User: How does an antibody grip a patch where oily side chains lie among charges of both signs? My target is ribosomal protein L38E from Thermoproteaceae.

Target sequence: MPKEIFLVELWKKYGEKAQVVRVKRYEDFVKLKARLSGYLYTIRVPPDKAEQLISELKAKNVKVEEV

Starting antibody Fv: VH: QVQLQQSGPRLVRPSQTLSLTCAISGDSVGKDGALWSWIRQSPSRGLEWLGRTYYNSRWNNDYAVSVKSRITVNPDTSRNQFTLQLNSVTPEDTALYYCAREYTTRDGLYPAYWGQGTLVTVSS VL: QSALTQPASVSGSPGQSITISCTGTSSDILAIKYITWYQQHPDKAPKVLLYYVTNRASGVSSRFSGSKSGNTASLTISGLQAEDQADYHCSSVVDEMIIVFGGGTKLTVL

This is the structural model for those sequences.
């Protein structure tokens, strides 16, 4: 069921429309998971890119939860 | 770097299964996040991406809608290769078949390293 | 069927600049960002020239450049040389990381 997306701009398409985006932080990367209509779209990014993405999502009023 | 060597029969009868093999050197088929794909080329349809296999926590596949009911792409870690199986072929499956390793970044996904090509004819 | 449209052929003389277009549908505007350009000489596999619209692959001459405007990406070849005579393809990534190609463009150097 989960689908890993390797492309930042493609993942943002899902993230911006997600019911919720969940963020899990690891030592060297951050995993963001976008829930849409029964699908889960995941991306792994460096921490600095993750902060940019989270800020953009919050600016678009997307619900973001740390896990 | 990565080199891809294709093999397989060049003539397949209609309704049979087209099977091709791509042997990998300079990389491992099971390397986490490495993407291995098949693409074909014909005068009438040009380049057509067919599907891929890759390891990411488990083996994964993505297939083009046009062939997903007939296609299987499998890794073979023991021989460091991957295969294409395309079932129930017709003459419209006649094409030059390429295997490829796809390069991916956060800003790109494309077949970067290509095999030499195998012309497969589907004919009775 | 193809989300990307290319002209069937283009031509130019040595030393000139030529441009090859790759146009997506309006629903594929995001896909245009992930345009990759390939050069294919007869009897050879395609070779990557550019990715992400403008980024040159390693070892590719600066005579090859890319741009986009609206839903169209463009490959420009400046200082056209005889060796540039080849087929040129574009590709992009659509939903679920599926790759689609344009129909290809035959470049003739006159």
């Amino acid at each position: 069921m989960p689908k890993e997306i390797f492309l930042v701009e493609l993942w943002k398409k899902y993230g911006e429309k997600a019911q919720v985006v969940r963020v899990k932080r690891y030592e060297d990367f951050v995993k963001l998971k976008a829930r849409l209509s029964g699908y889960l779209y995941t991306i792994r990014v460096p921490p600095d890119k993750a902060e940019q993405l989270i800020s953009e999502l919050k600016a678009k009023n997307v619900k973001v939860e740390e896990v | 770097q990565v080199q891809l060597q294709q093999s397989g029969p060049r003539l397949v009868r209609p309704s049979q299964t087209l099977s091709l093999t791509c042997a990998i050197s300079g990389d491992s088929v099971g390397k986490d996040g490495a993407l291995w794909s098949w693409i074909r080329q014909s005068p009438s349809r040009g380049l057509e991406w067919l599907g891929r296999t890759y390891y990411n926590s488990r083996w994964n596949n993505d297939y083009a809608v046009s062939v997903k009911s007939r296609i299987t792409v499998n890794p073979d870690t023991s021989r460091n290769q991957f295969t294409l199986q395309l079932n129930s072929v017709t003459p419209e499956d006649t094409a030059l078949y390429y295997c490829a390793r796809e390069y991916t970044t956060r800003d790109g996904l494309y077949p970067a390293y290509w095999g030499q090509g195998t012309l497969v004819t589907v004919s009775s | 069927q193809s989300a990307l449209t290319q002209p069937a052929s283009v031509s130019g003389s040595p030393g000139q600049s030529i441009t090859i277009s790759c146009t997506g549908t309006s629903s594929d505007i995001l896909a245009i960002k992930y345009i990759t350009w390939y050069q294919q000489h007869p009897d050879k596999a395609p070779k990557v020239l550019l990715y992400y619209v403008t980024n040159r692959a390693s070892g590719v001459s600066s005579r090859f450049s890319g741009s986009k405007s609206g839903n169209t990406a463009s490959l420009t070849i400046s200082g056209l040389q005889a060796e540039d005579q080849a087929d040129y393809h574009c590709s992009s990534v659509v939903d679920e990381m599926i790759i689609v190609f344009g129909g290809g463009t035959k470049l003739t150097v006159l």

Reply: It has to cover the nonpolar groups while leaving the charges with partners or water. Here the Fv surrounds target Phe6 and Leu7, with target Lys3, Glu4, Glu9, Lys13 and Arg44 nearby. Numbering runs sequentially along each chain, not by an antibody scheme. All structures and outcomes here are computed predictions about the interface, not measurements.

User: What happens with heavy-chain Arg106 to Gln plus light-chain Tyr34 to Ala?

Reply: Predicted affinity falls. The arginine lies against target Val8, Val45 and Pro46, the tyrosine against Leu7 and Glu9, and both hydrogen-bond to target backbone. The candidate has no reliable pose, and neither swap can be singled out.

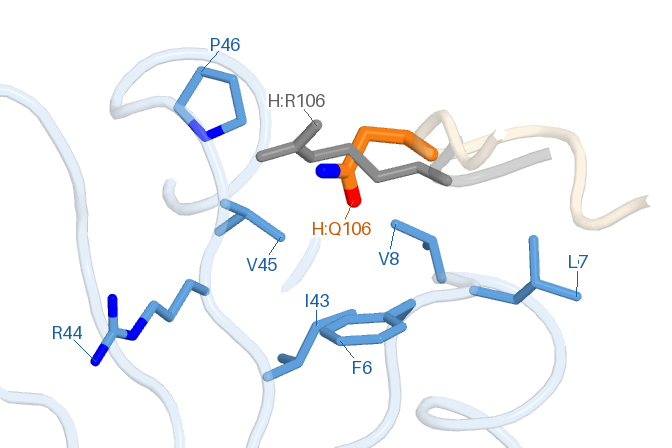
Heavy-chain Arg106 to Gln near target Val8, Val45 and Pro46, with the old side chain gray, the new orange and target residues blue. Only one of the repeated predictions is pictured each time, with dashes for its possible hydrogen bonds; some don't hold up in repeat predictions, and the text doesn't count them.

User: And light-chain Met97 to Ile?

Reply: Predicted affinity holds about level, so the start remains the baseline. Methionine touches target Lys3, Ile5 and Phe6, isoleucine only Phe6. The pose shifts, and new heavy-chain hydrogen bonds to target Lys31 and Arg44 may offset contacts lost at Lys3 and Glu9.

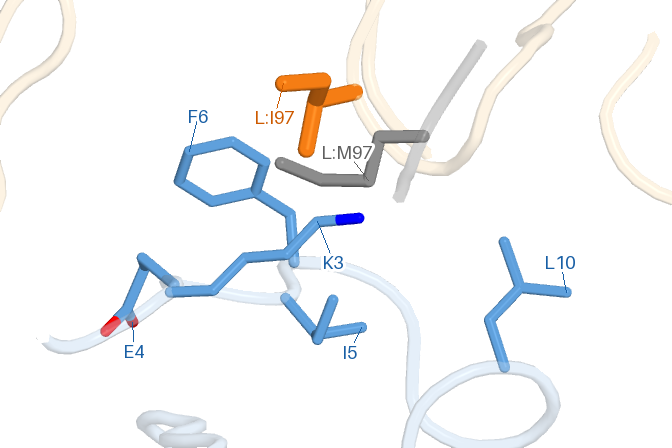
Light-chain Met97 to Ile beside target Lys3, Ile5 and Phe6.

User: What about heavy-chain Arg106 to Leu?

Reply: Predicted affinity rises, making this the baseline. Leucine gives up target Pro46 and the hydrogen bond to Arg44's backbone, but keeps Val8 and Val45 and bonds backbone to backbone with Val8. A nonpolar side chain probably suits those valines better.

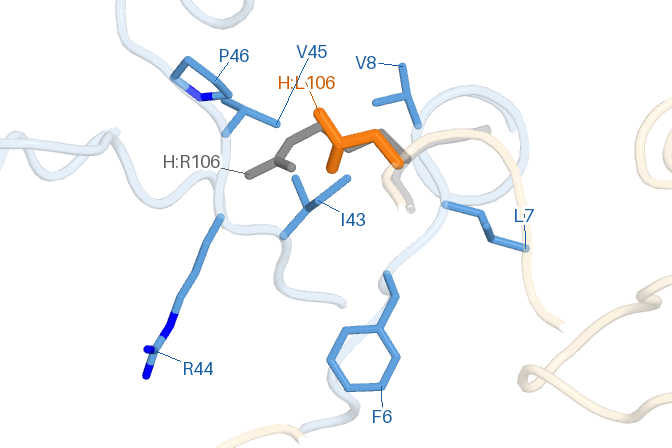
Heavy-chain Arg106 to Leu near target Val8, Arg44 and Val45.

User: Heavy-chain Leu106 to Val, with light-chain Asp95 to Lys?

Reply: The pair lowers predicted affinity and leaves the pose uncertain. Valine may be too short to reach the target valines, while lysine puts a positive charge where aspartate pairs with target Lys13. Either could be responsible.

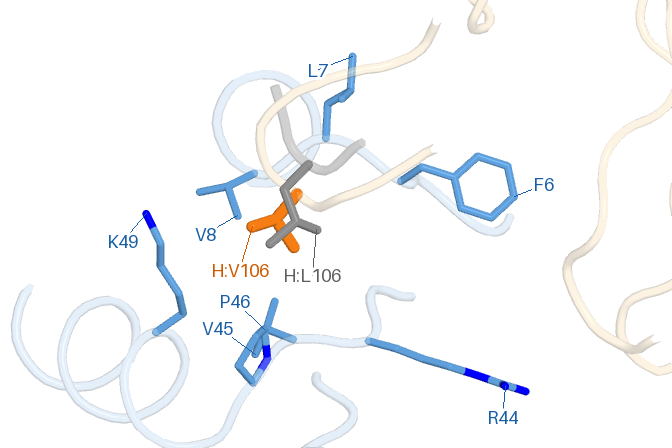
Heavy-chain Leu106 to Val near target Val8 and Val45.

User: How about light-chain Val93 to Leu and Glu96 to Arg?

Reply: Predicted affinity drops. Either residue at light-chain 93 contacts target Leu7. Glutamate rests against target Lys3, whereas arginine only grazes Lys3, Tyr14 and Tyr39. Charge repulsion is plausible, though the swaps are not separated.

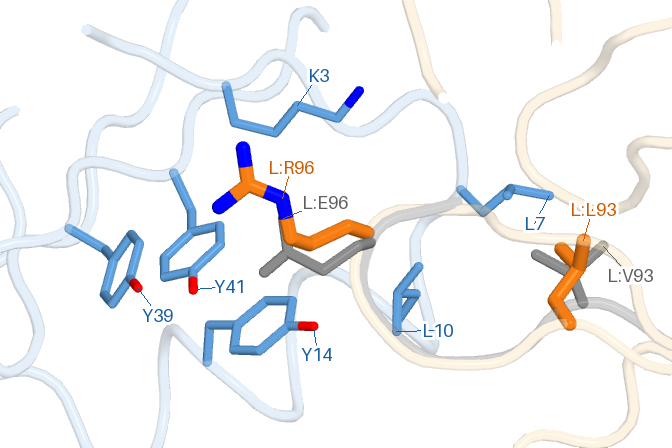
Light-chain Val93 to Leu and Glu96 to Arg among target Lys3, Leu7 and Tyr14.

User: What does light-chain Tyr34 to Lys do?

Reply: Predicted affinity falls sharply, and no dependable pose emerges. Tyrosine covers target Leu7 and hydrogen-bonds to the Glu9 backbone, a combination that a flexible, charged lysine probably cannot supply.

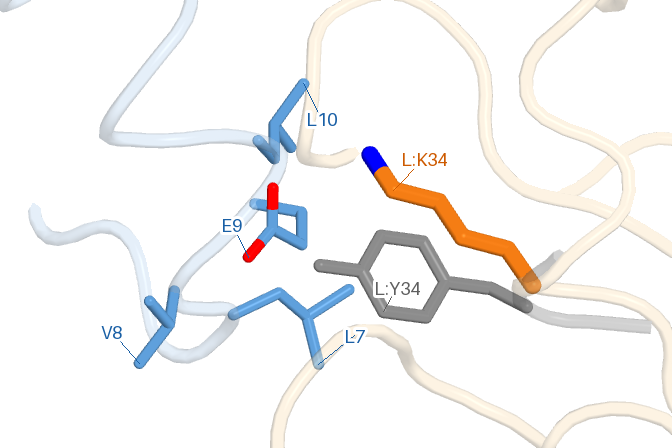
Light-chain Tyr34 to Lys, laid onto the baseline's pose, near target Leu7 and Glu9.

User: And heavy-chain Asn56 to Arg with Ser57 to Asp?

Reply: Predicted affinity rises greatly, and both swaps enter the baseline. Asparagine hydrogen-bonds to target Glu4 and Arg44; arginine lies along both, reaches Phe6 and forms a salt bridge with Glu4. Where serine merely brushes target Arg44, aspartate pairs with it and with Lys31. The matched charges seem to outweigh placing the new arginine near target Arg44.

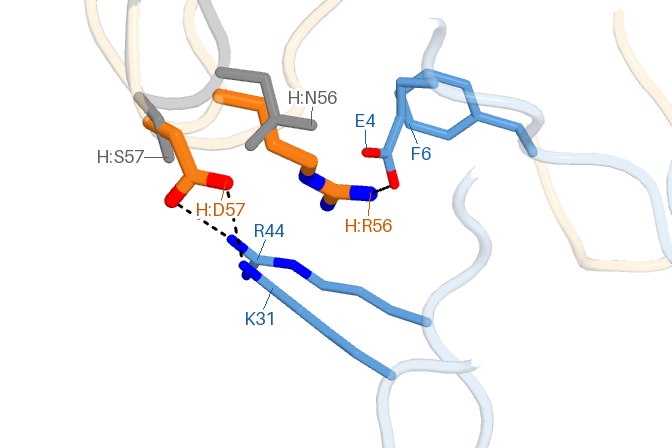
Heavy-chain Asn56 to Arg and Ser57 to Asp with target Glu4, Phe6, Lys31 and Arg44.

User: Heavy-chain Gly108 to Ser, plus light-chain Ala31 to Ile?

Reply: This candidate raises predicted affinity and becomes the baseline. Heavy-chain 108 only skims target Leu7 before and after, and light-chain 31 has no lasting target contact either way. Light-chain Glu96 gains a salt bridge to target Lys3, but the swapped residues' own contacts do not explain the rise.

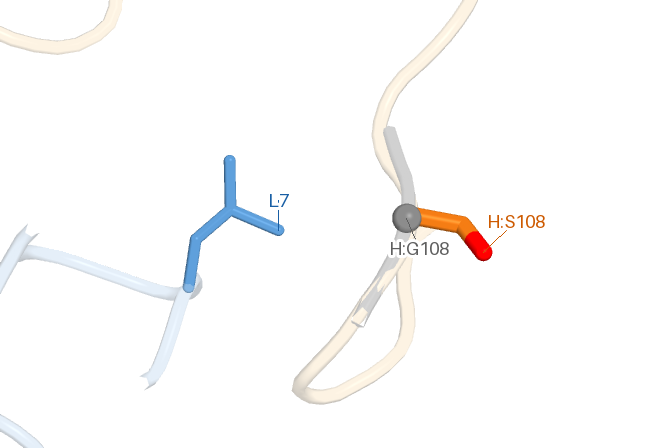
Heavy-chain Gly108 to Ser beside target Leu7.

User: What about heavy-chain Asp32 to Thr?

Reply: Predicted affinity is essentially unchanged, and the baseline stays. Threonine loses aspartate's salt bridge to target Arg44, and heavy-chain Asp57 loses its bridge to target Lys31. Perhaps Asp57 is partner enough for Arg44.

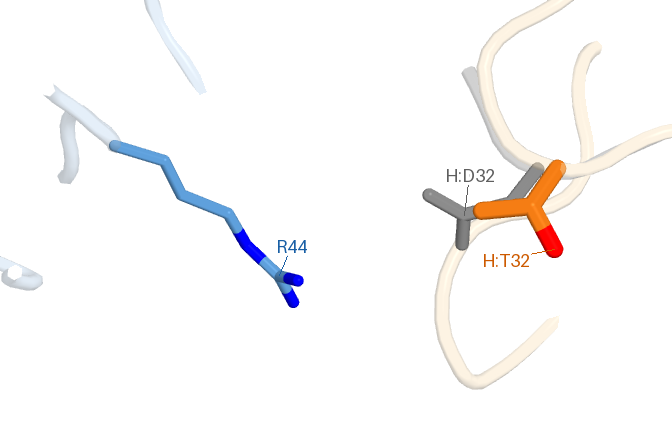
Heavy-chain Asp32 to Thr near target Arg44.

User: Heavy-chain Arg58 to Asn together with light-chain Lys33 to Tyr?

Reply: Little changes in predicted affinity, so neither is kept. Arginine hardly reaches target Pro2, and asparagine makes no steady contact. Tyrosine replaces lysine's salt bridge to target Glu9 with packing, which may compensate, even as bridges to target Lys3 and Arg44 lapse elsewhere.

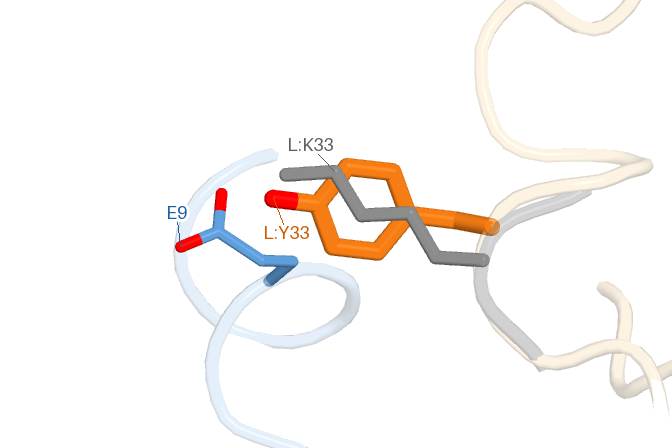
Light-chain Lys33 to Tyr beside target Glu9.

User: How does heavy-chain Arg56 to Phe fare?

Reply: Predicted affinity falls. The ring still meets target Glu4, Phe6 and Arg44, but the Glu4 salt bridge is gone and heavy-chain Thr104 leaves target Phe6. This suggests that arginine's charge matters beyond its bulk.

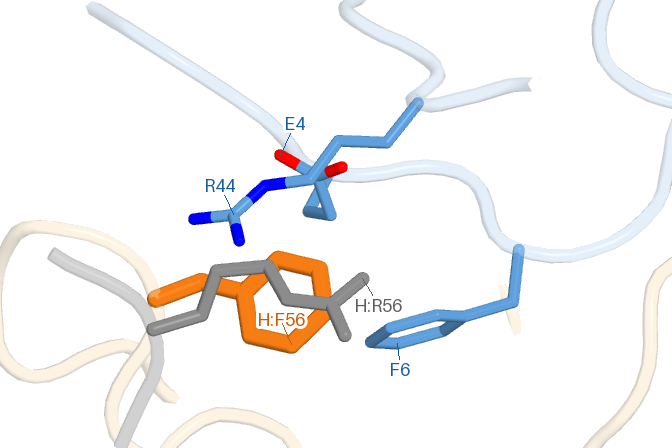
Heavy-chain Arg56 to Phe with target Glu4, Phe6 and Arg44.

User: And heavy-chain Asp32 to Glu?

Reply: Predicted affinity stays about the same, and the baseline keeps aspartate. Glutamate has the same charge yet scarcely touches target Arg44, again suggesting that this salt bridge is dispensable.

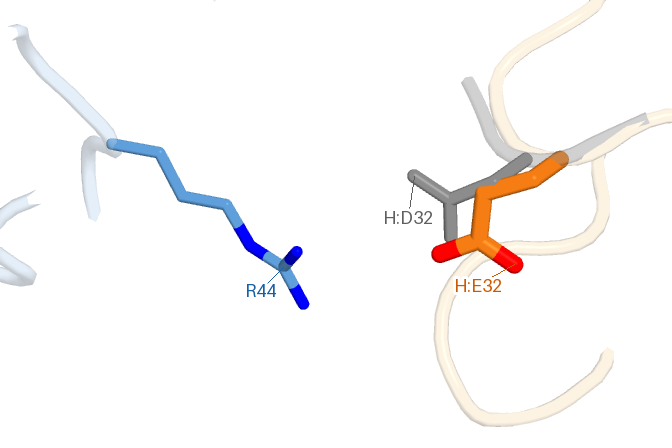
Heavy-chain Asp32 to Glu near target Arg44.

User: What about heavy-chain Arg56 to Asn with light-chain Glu96 to Gly?

Reply: There is a steep fall in predicted affinity. Asparagine offers hydrogen bonds to target Glu4, Lys31 and Arg44 in place of arginine's packing and salt bridge. Glycine bonds to the target Phe6 backbone but forfeits glutamate's links to Lys3, Tyr14 and Tyr41. Heavy-chain Asp57 and Asp62 also lose salt bridges, so the cost probably reflects a wider loss of charge pairing.

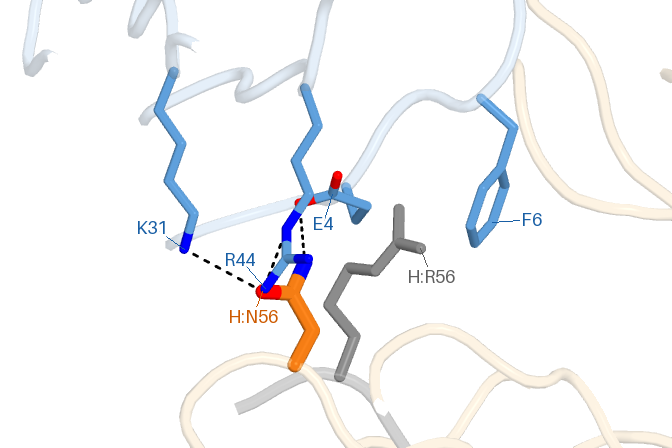
Heavy-chain Arg56 to Asn with target Glu4, Phe6, Lys31 and Arg44.

User: Heavy-chain Thr105 to Phe?

Reply: Predicted affinity declines. Threonine lightly touches target Phe6 and Leu7, while phenylalanine finds no stable contact. Heavy-chain Asp107 gains backbone partners at target Val8 and Glu9, but heavy-chain Leu106 loses target Val45, so the ring may be rearranging the loop.

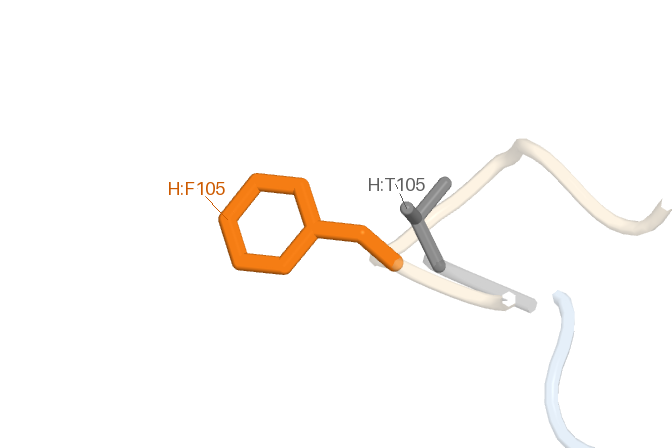
Heavy-chain Thr105 to Phe, with no target residue close enough to draw.

User: And heavy-chain Arg56 to Ala with light-chain Met97 to Asp?

Reply: Predicted affinity falls a long way, and the Fv adopts a different pose. Alanine sits against target Glu9, away from arginine's partners Glu4, Phe6 and Arg44. Aspartate pairs with target Lys49, whereas methionine covers Ile5 and Phe6. Removing both side chains from around target Phe6 probably undermines the original fit.

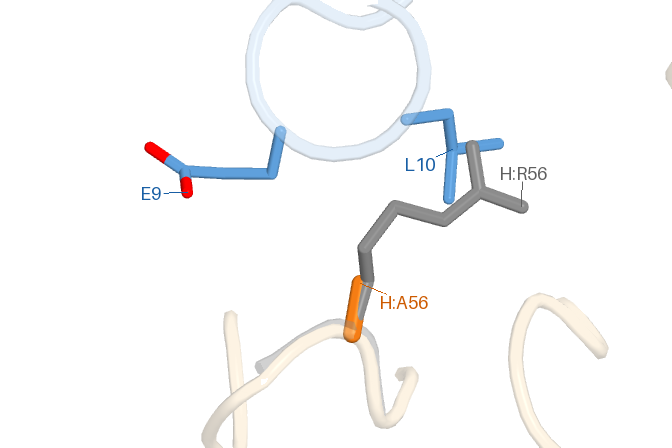
Heavy-chain Arg56 to Ala near target Glu9 and Leu10, with the old binder laid onto the new pose.

User: Which design is best overall?

Reply: It carries heavy-chain Arg56, Asp57, Leu106 and Ser108 with light-chain Ile31. Its predicted affinity is far above the start's, and its interface is confidently modelled.

Its sequence: VH: QVQLQQSGPRLVRPSQTLSLTCAISGDSVGKDGALWSWIRQSPSRGLEWLGRTYYRDRWNNDYAVSVKSRITVNPDTSRNQFTLQLNSVTPEDTALYYCAREYTTLDSLYPAYWGQGTLVTVSS VL: QSALTQPASVSGSPGQSITISCTGTSSDILIIKYITWYQQHPDKAPKVLLYYVTNRASGVSSRFSGSKSGNTASLTISGLQAEDQADYHCSSVVDEMIIVFGGGTKLTVL

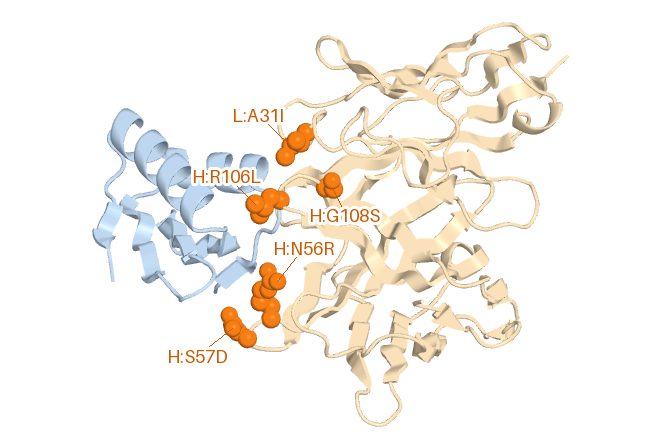
The whole complex, with the target pale blue, the binder pale orange and side chains that differ from the start as orange spheres.

User: So what does this target want from a binder?

Reply: The predictions favor a nonpolar center ringed by complementary charges. Heavy-chain Leu35, Tyr54 and Thr104 and light-chain Met97 cover target Phe6, while heavy-chain Leu109 and light-chain Tyr34 and Val93 cover target Leu7. Leucine is preferred at heavy-chain 106, against target Val8 and Val45.

Around that center, they favor a long positive side chain at heavy-chain 56 for target Glu4. Acids fit at heavy-chain 57 for target Lys31 and Arg44, and at light-chain 95 and 96 for target Lys13 and Lys3, though these positions only change in paired swaps. Heavy-chain 32 is tolerant, and light-chain 97 accepts isoleucine.

The predictions argue against replacing light-chain Tyr34, removing the charge at heavy-chain 56 or adding a bulky ring at heavy-chain 105 and, less certainly, against positive charges at light-chain 95 and 96 or an acid at light-chain 97.